# An antibody Fv against a helix-turn-helix protein

The target is a helix-turn-helix family protein from Desulfosporosinus sp. OT, or possibly one domain of it. Its site spans helices and adjoining loops, and is rich in lysine and arginine.

Target sequence: MEYISCGDEMNRIQEIMDKHGWKQKDLARMTRLDQGDISRYINEKVDISLRNAQKISKATGYPTDYIWPIK

Starting antibody Fv: VH: EVQLVESGGGLVQPGGSLRLSCAASGFTDIHAEMHWVRQAPGKGLEWVASIFLRTGVTYYADSVKGRFTISADTSKNTAYLQMNSLRAEDTAVYYCARYEYYGGGGGGRLASYWGQGTLVTVSS VL: DIQMTQSPSSLSASVGDRVTITCRASQSIDDDLAWYQQKPGKAPKLLIYSATNLQSGVPSRFSGSRSGTDFTLTISSLQPEDFATYYCQQDDDVPWTFGQGTKVEIK

A model of the two together, with the target as the first chain:
Amino acid sequence: MEYISCGDEMNRIQEIMDKHGWKQKDLARMTRLDQGDISRYINEKVDISLRNAQKISKATGYPTDYIWPIK
Amino acid sequence: EVQLVESGGGLVQPGGSLRLSCAASGFTDIHAEMHWVRQAPGKGLEWVASIFLRTGVTYYADSVKGRFTISADTSKNTAYLQMNSLRAEDTAVYYCARYEYYGGGGGGRLASYWGQGTLVTVSS
Amino acid sequence: DIQMTQSPSSLSASVGDRVTITCRASQSIDDDLAWYQQKPGKAPKLLIYSATNLQSGVPSRFSGSRSGTDFTLTISSLQPEDFATYYCQQDDDVPWTFGQGTKVEIK
Repeated sequence: MEYISCGDEMNRIQEIMDKHGWKQKDLARMTRLDQGDISRYINEKVDISLRNAQKISKATGYPTDYIWPIK
Repeated sequence: EVQLVESGGGLVQPGGSLRLSCAASGFTDIHAEMHWVRQAPGKGLEWVASIFLRTGVTYYADSVKGRFTISADTSKNTAYLQMNSLRAEDTAVYYCARYEYYGGGGGGRLASYWGQGTLVTVSS
Repeated sequence: DIQMTQSPSSLSASVGDRVTITCRASQSIDDDLAWYQQKPGKAPKLLIYSATNLQSGVPSRFSGSRSGTDFTLTISSLQPEDFATYYCQQDDDVPWTFGQGTKVEIK
């Protein structure tokens, strides 16, 4: 099982949500991910699996390397 | 101009099947949700099913789960409701509705677009 | 499932009256409540979204408010075109439940 490490890089999930008017619960419903886990991914409390990152990428329309940039 | 037009309603026997279509025009946002909402004669509104157009993720009311399937063909700007194993209690006008998201000024999610409805009658 | 208890089920009013319709949610739904107007043979029309926000093109005599899990639609001065059935819908969580409706009739 592969994970995207949080490292020192900030993700852009909240930035994207603000642009589109999405709440955390909207993104959760779009992806079938748990809303609490969405909150933890946004705030970098836990690492995200590659599979779940791809679900967020599909829902938002942004590539994973945009959402989780490498420093 | 923005429009939603339902079609495919009609008279069907219990146990039968129907496929409803909801053709959308004037929309450009693929992040929208398409919903089916039904109203039995003289009764209130009941949500039936939803699809998120970009991900294809679907949700169903318990009363239709396993019998109804919502789908979309974004290239045709059309949502569908396949209704199998129809029962008398499925008799209703079926509306499609489109929820859109607005990012400016704190955002919002709203169903500002509805079709005219299509009647499904399930009767022996 | 989130239950929406709407009251009254019907009311009679005269043109110019102030009309108040309420919905109570069985649990917290934040501001995730919409109000719809429906006339016979027509689709529902959105009036209020996010509990208090007036939809574009809807007259300012319509307003929405929230106190905890109690939500109110107010028509400040009823007009002839406002005789219809009104529904609330919560959109906090699936299933997206509606209230049972309030029919507003001419007195």

All structures and binding changes described here are computational predictions, not experimental observations. Residues are numbered sequentially along each chain, not by an antibody convention.

In the starting complex, the second heavy-chain binding loop, CDR-H2, lies against target Arg29, Met30 and Arg32 and reaches the stretch from Lys58 to Gly61. CDR-H3 meets target Trp22, Asp26 and Met30, while light-chain aspartates pair with target Lys23 and Lys25. Each design is made from, and compared with, the best sequence so far, called the template.

## The surface around target Arg29 and Met30

With heavy-chain Arg109Ile, the binder may well bind less avidly, according to the prediction. This CDR-H3 arginine sits close to the like-charged target Arg29, and isoleucine replaces that apparent repulsion with packing. The contacts do not explain the loss, but they caution against judging a residue by one unfavorable-looking neighbor. Arginine stays.

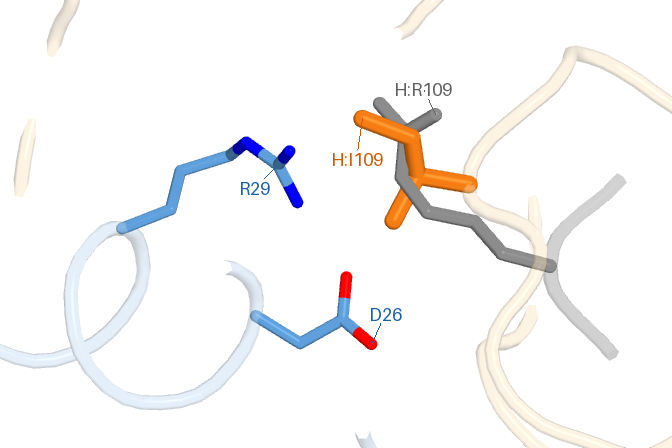
Heavy-chain Arg109Ile near target Asp26 and Arg29, with the old binder laid onto the new pose, the old side chain gray, the new one orange and target residues blue. These views use one predicted model apiece and draw its polar contacts as dashes; the text goes by what most predictions agree on, which may be fewer bonds.

For heavy-chain Phe52Asp with Tyr101Asn, predicted affinity is far lower than the template's. In the template, Phe52 of CDR-H2 rests on target Arg29 and Met30, and Tyr101 of CDR-H3 covers target Trp22, Asp26 and Met30. The variant cannot be placed reliably on the target, so its contacts are unknown. Small polar groups plausibly make poor replacements for two rings around a methionine, though their separate effects cannot be read here. Neither substitution is kept.

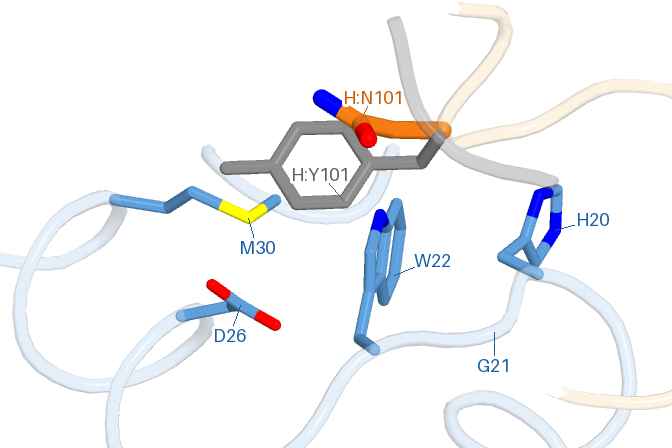
Heavy-chain Tyr101Asn, with target residues including Trp22, Asp26 and Met30.

## CDR-H3, CDR-L3 and their neighbors

The call for heavy-chain Gly103Glu is that predicted binding is down. The CDR-H3 glycine only grazes target Asp18 through Gly21, where a helix ends, whereas glutamate lies against target His20. Glycine permits backbone shapes that other residues resist, so the new contact may come at a cost to the loop's conformation. The template is unchanged.

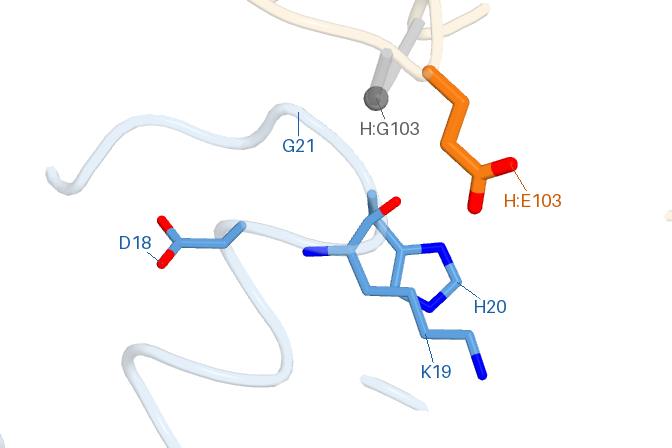
Heavy-chain Gly103Glu beside target Asp18, Lys19, His20 and Gly21.

Light-chain Trp96Phe behaves in the model as an improved binder and becomes the template. Both the old and the new CDR-L3 side chain lie against target Arg29. An aromatic face suits arginine's flat, positively charged end, and the smaller ring may fit this space more comfortably, although the unchanged contact does not establish why.

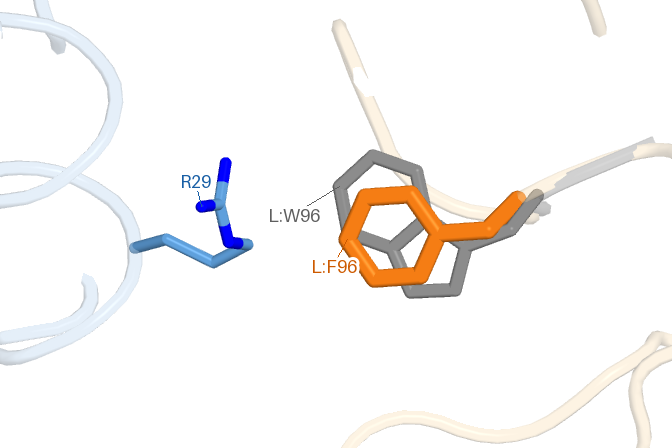
Light-chain Trp96Phe beside target Arg29.

The computed reading of heavy-chain Val57Lys with Gly107Gln is a probable loss in affinity. Val57 in CDR-H2 rests on target Met30 and Arg32, and Gly107 in CDR-H3 skims target Gly21. Neither replacement holds a stable contact, and the binder shifts. Heavy-chain Glu33 and Tyr99 now meet target Arg29, but heavy-chain Phe52 leaves target Met30, and heavy-chain Thr55 and Thr58 lose their hydrogen bonds to target Met30 and Arg32. A lysine beside target Arg32 may be repelled, though the glutamine could also contribute. The pair is dropped.

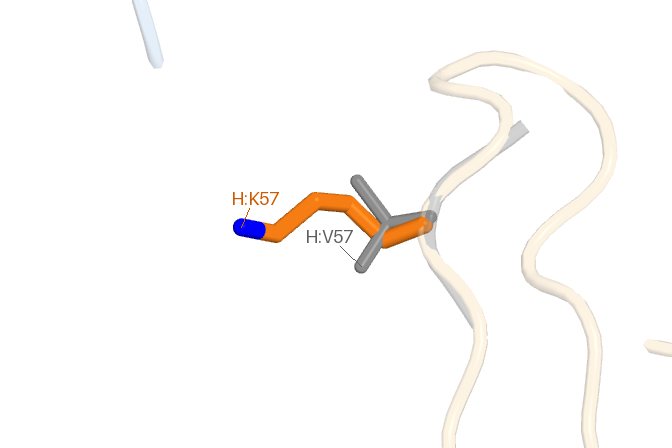
Heavy-chain Val57Lys, with the old binder laid onto the new pose and no target residue near enough to draw.

With heavy-chain Gly103Gln, the modelled binder may well hold the target less avidly. Where glycine makes only glancing contact, glutamine lies against target Lys19 and His20 and hydrogen-bonds to the Lys19 backbone. Meanwhile, heavy-chain His31 exchanges its hydrogen bond to the target Thr60 backbone for simple packing. Since neutral glutamine and charged glutamate both lose ground, charge alone is an unlikely cause, and a need for glycine's small size or flexibility fits better. Glycine remains.

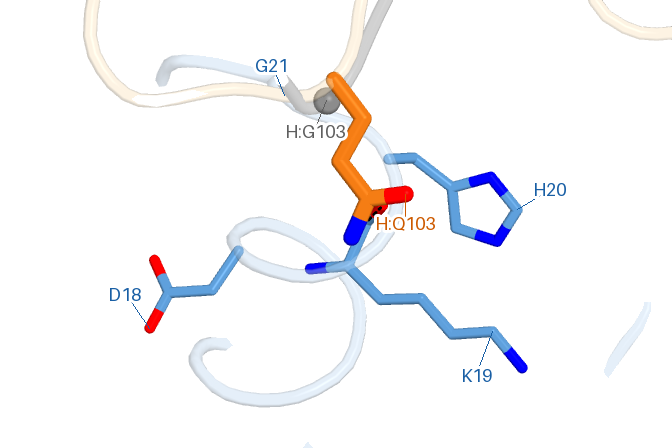
Heavy-chain Gly103Gln beside target Asp18 through Gly21.

For heavy-chain Gly107Ser with Arg109Leu, predicted affinity is similar to the template's. Serine skims target Gly21 as glycine does, and leucine removes the like charge near target Arg29 while scarcely reaching it. Heavy-chain His31 gains contact with target His20, and heavy-chain Arg54 loses its hydrogen bond to the target Lys58 backbone. Again, a design that removes the apparent repulsion shows no net benefit, and the template stands.

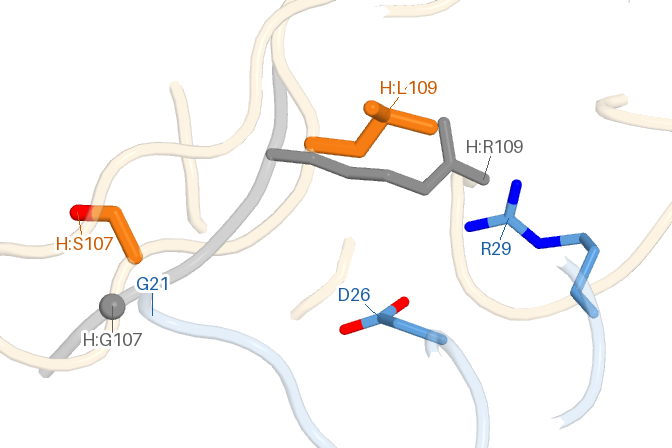
Heavy-chain Gly107Ser and Arg109Leu with target Gly21, Asp26 and Arg29.

## The binder's aromatic side chains

For heavy-chain Phe52Gln with Gly103Asp, the prediction is that binding goes down. Glutamine keeps the ring's contact with target Met30, while aspartate only brushes target Lys19 and His20. The light-chain Asp91 backbone gains a hydrogen bond to target Arg29, and heavy-chain Arg54 loses its bond to target Lys58. The result agrees with the other replacements of Gly103, but the missing ring may share the blame. Neither change is carried forward.

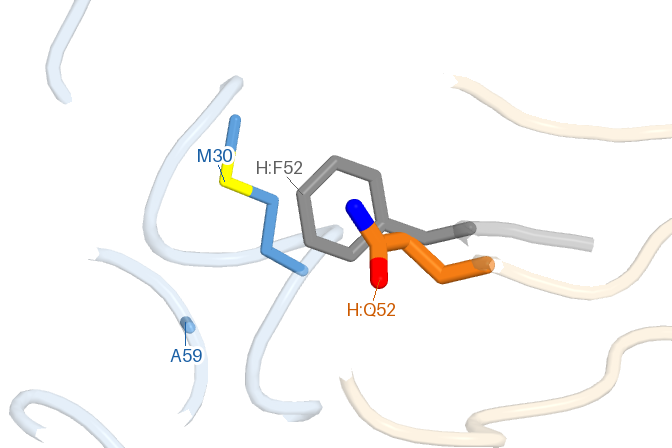
Heavy-chain Phe52Gln beside target Met30 and Ala59.

Heavy-chain Phe52Val with light-chain Phe96His behaves in the model as roughly equivalent to the template, which is retained. Valine still rests on target Met30, whereas histidine hardly reaches target Arg29, against which phenylalanine packs. Heavy-chain His31 and Arg54 lose their hydrogen bonds to the target backbone, and heavy-chain Val57 leaves target Met30. The contacts do not explain why these losses cost so little, but a smaller hydrophobic residue seems tolerable at heavy-chain position 52, at least in this pairing.

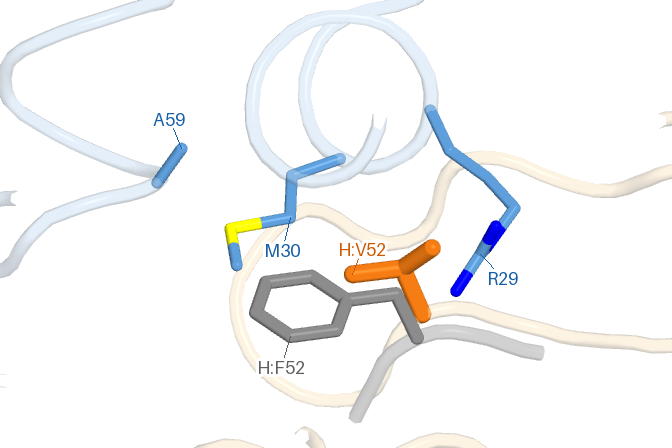
Heavy-chain Phe52Val with target Arg29, Met30 and Ala59.

The computed reading of heavy-chain Tyr102Asn with light-chain Val94Thr is a probable gain in affinity, and both enter the template. Before and after, the CDR-H3 residue only skims target His20 and Gly21, and the CDR-L3 residue only skims target Arg29. More polar side chains may suit these marginal positions or alter the loops' preferred shapes. No contact change accounts for the gain, and neither substitution can be credited alone.

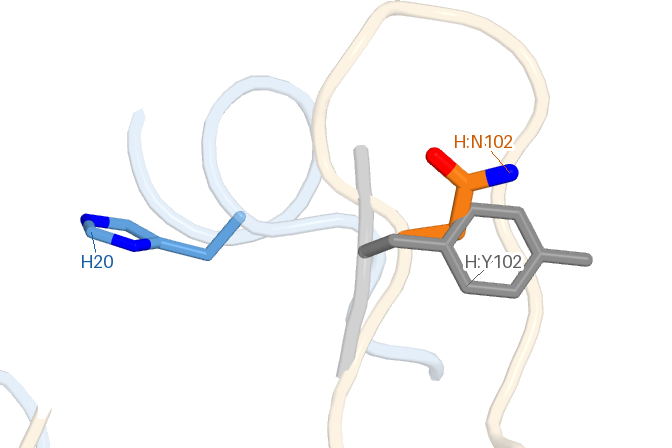
Heavy-chain Tyr102Asn beside target His20.

With heavy-chain Tyr101Ser and light-chain Phe96Leu, the binder is expected to bind less avidly. In this template, Tyr101 covers target Trp22, Asp26 and Met30 and also hydrogen-bonds to target Arg29. Serine merely brushes target His20 and Trp22, and leucine fails to keep phenylalanine's hold on target Arg29. Heavy-chain Phe52 and light-chain Asp91 pick up contacts with that arginine, apparently too little to replace the two rings. Both substitutions are discarded.

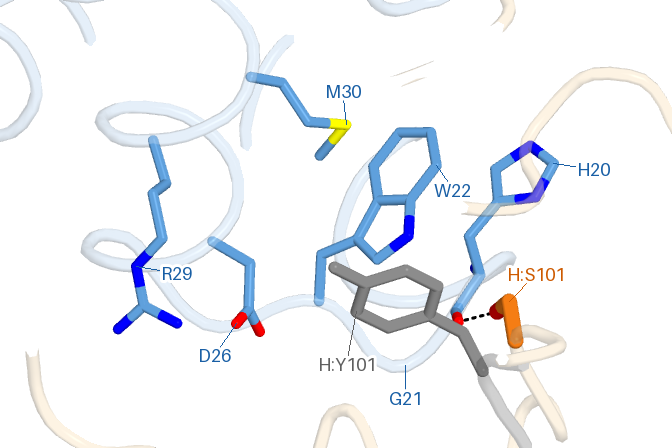
Heavy-chain Tyr101Ser, with target residues including His20, Trp22, Asp26, Arg29 and Met30.

## The target's exposed backbone, lysines and Trp22 patch

For heavy-chain Thr55Phe with Tyr59Asn, predicted affinity is far lower than the template's. Both original CDR-H2 residues hydrogen-bond to the target backbone, threonine at Met30 and tyrosine at Arg29, and the tyrosine also lies along target Arg29 and Arg32. Phenylalanine finds contacts with target Thr31, Lys55 and Lys58 but has no side-chain hydrogen-bonding group, while asparagine finds no lasting partner. The new packing probably cannot repay the lost bonds and tyrosine ring. The template stays.

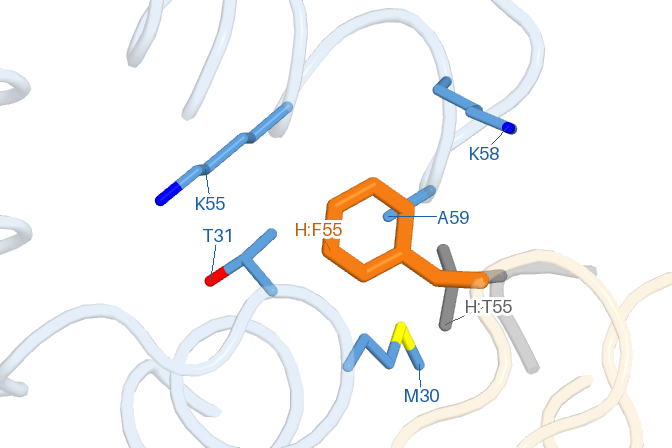
Heavy-chain Thr55Phe with target Met30, Thr31, Lys55, Lys58 and Ala59.

The call for heavy-chain Thr55Ala with light-chain Asp32Tyr is that predicted binding is sharply down. Alanine still touches target Ala59 but gives up the bond to the target Met30 backbone. In CDR-L1, tyrosine replaces salt bridges to target Lys23 and Lys25 with packing, and hydrogen-bonds to target Asp26. Even a new salt bridge from light-chain Asp30 to target Lys23 does not rescue the design, which is set aside. The lost backbone bond, the lost charge or both may be responsible.

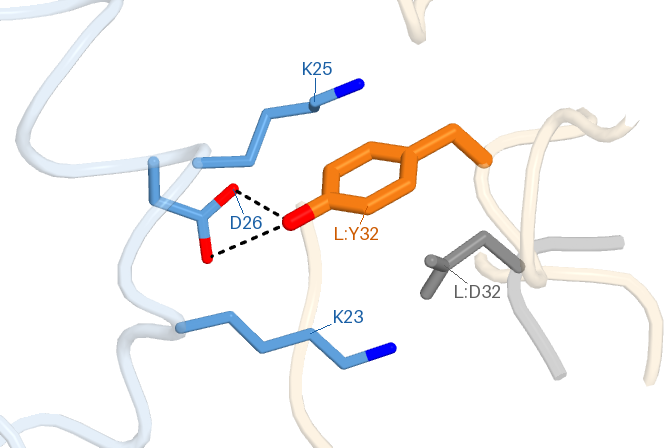
Light-chain Asp32Tyr with target Lys23, Lys25 and Asp26.

Heavy-chain Tyr101Ala behaves in the model as a severely compromised binder. Alanine keeps neither the packing against target Trp22, Asp26 and Met30 nor the hydrogen bond to target Arg29, and a new salt bridge from heavy-chain Arg109 to target Asp26 does not compensate. This single substitution isolates the tyrosine's importance, which probably comes from combining a broad ring with a polar tip. Tyrosine is retained.

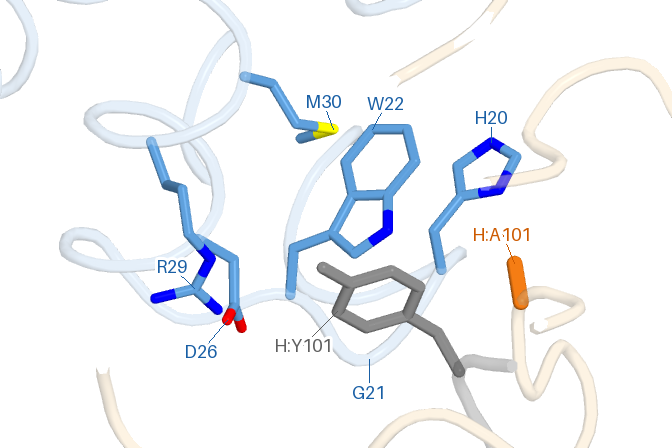
Heavy-chain Tyr101Ala, with target residues including Trp22, Asp26, Arg29 and Met30.

The computed reading of heavy-chain Arg54Leu with Thr55Asn is a probable gain in affinity, and the pair joins the template. Leucine gives up arginine's packing and its bond to the target Lys58 backbone, only grazing target Lys58 through Gly61. Asparagine, unlike phenylalanine or alanine, preserves the bond to the target Met30 backbone, and it still rests on target Lys58 and Ala59. Heavy-chain Phe52 also gains contact with target Arg29. Removing a positive charge near target Lys58 may help, but the two substitutions' contributions cannot be separated.

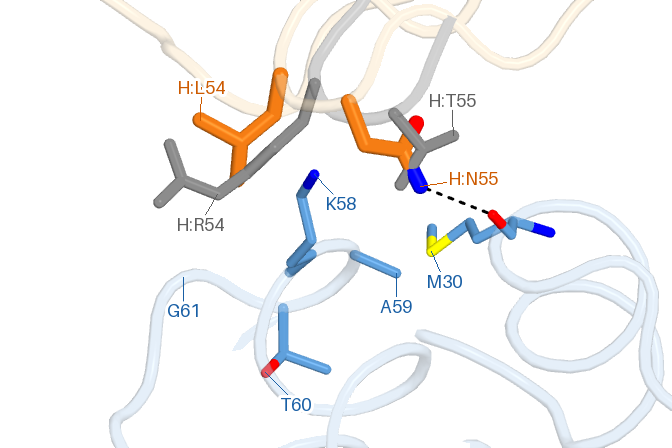
Heavy-chain Arg54Leu and Thr55Asn with target Met30 and Lys58 through Gly61.

## The interface as a whole

The best design carries heavy-chain Arg54Leu, Thr55Asn and Tyr102Asn with light-chain Val94Thr and Trp96Phe. It is predicted to bind far better than the starting Fv, and its interface is modelled with confidence.

Final sequence: VH: EVQLVESGGGLVQPGGSLRLSCAASGFTDIHAEMHWVRQAPGKGLEWVASIFLLNGVTYYADSVKGRFTISADTSKNTAYLQMNSLRAEDTAVYYCARYEYNGGGGGGRLASYWGQGTLVTVSS VL: DIQMTQSPSSLSASVGDRVTITCRASQSIDDDLAWYQQKPGKAPKLLIYSATNLQSGVPSRFSGSRSGTDFTLTISSLQPEDFATYYCQQDDDTPFTFGQGTKVEIK

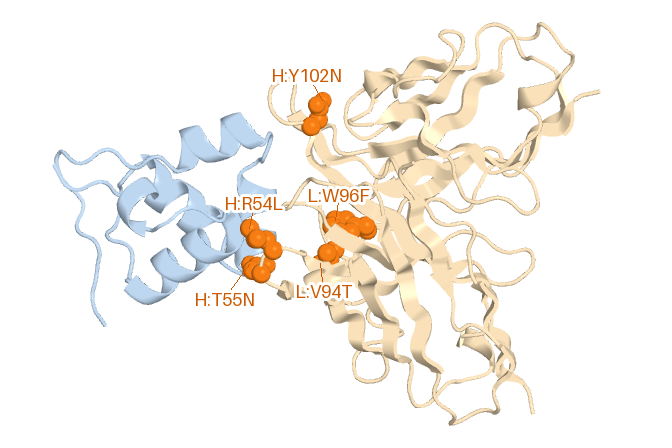
The final complex, with the target pale blue, the binder pale orange and side chains that differ from the start as orange spheres.

The predictions favor aromatic side chains around target Arg29 and Met30. The clearest case is heavy-chain Tyr101, which also covers target Trp22. Heavy-chain Tyr59 and Phe52 join it, although valine may serve at position 52, and phenylalanine is preferred to tryptophan at light-chain position 96.

Around these rings, the favored designs keep a compact polar residue, threonine or asparagine, at heavy-chain position 55 to bond with the target Met30 backbone, and heavy-chain Val57 against target Arg32. Acidic residues answer the site's positive charge. In the final model, light-chain Asp32 pairs with target Lys23 and Lys25, light-chain Asp30 and Asp92 with target Lys25, and heavy-chain Glu33 with target Arg29. At the margins, leucine at heavy-chain position 54 and small polar residues at heavy-chain 102 and light-chain 94 are supported only as parts of paired changes.

The predictions argue against shrinking heavy-chain Tyr101, replacing heavy-chain Gly103, or trading the CDR-H2 bonds to target Arg29 and Met30 and the light-chain salt bridges for extra packing. They also give no reason to replace heavy-chain Arg109 merely because it sits near another positive charge.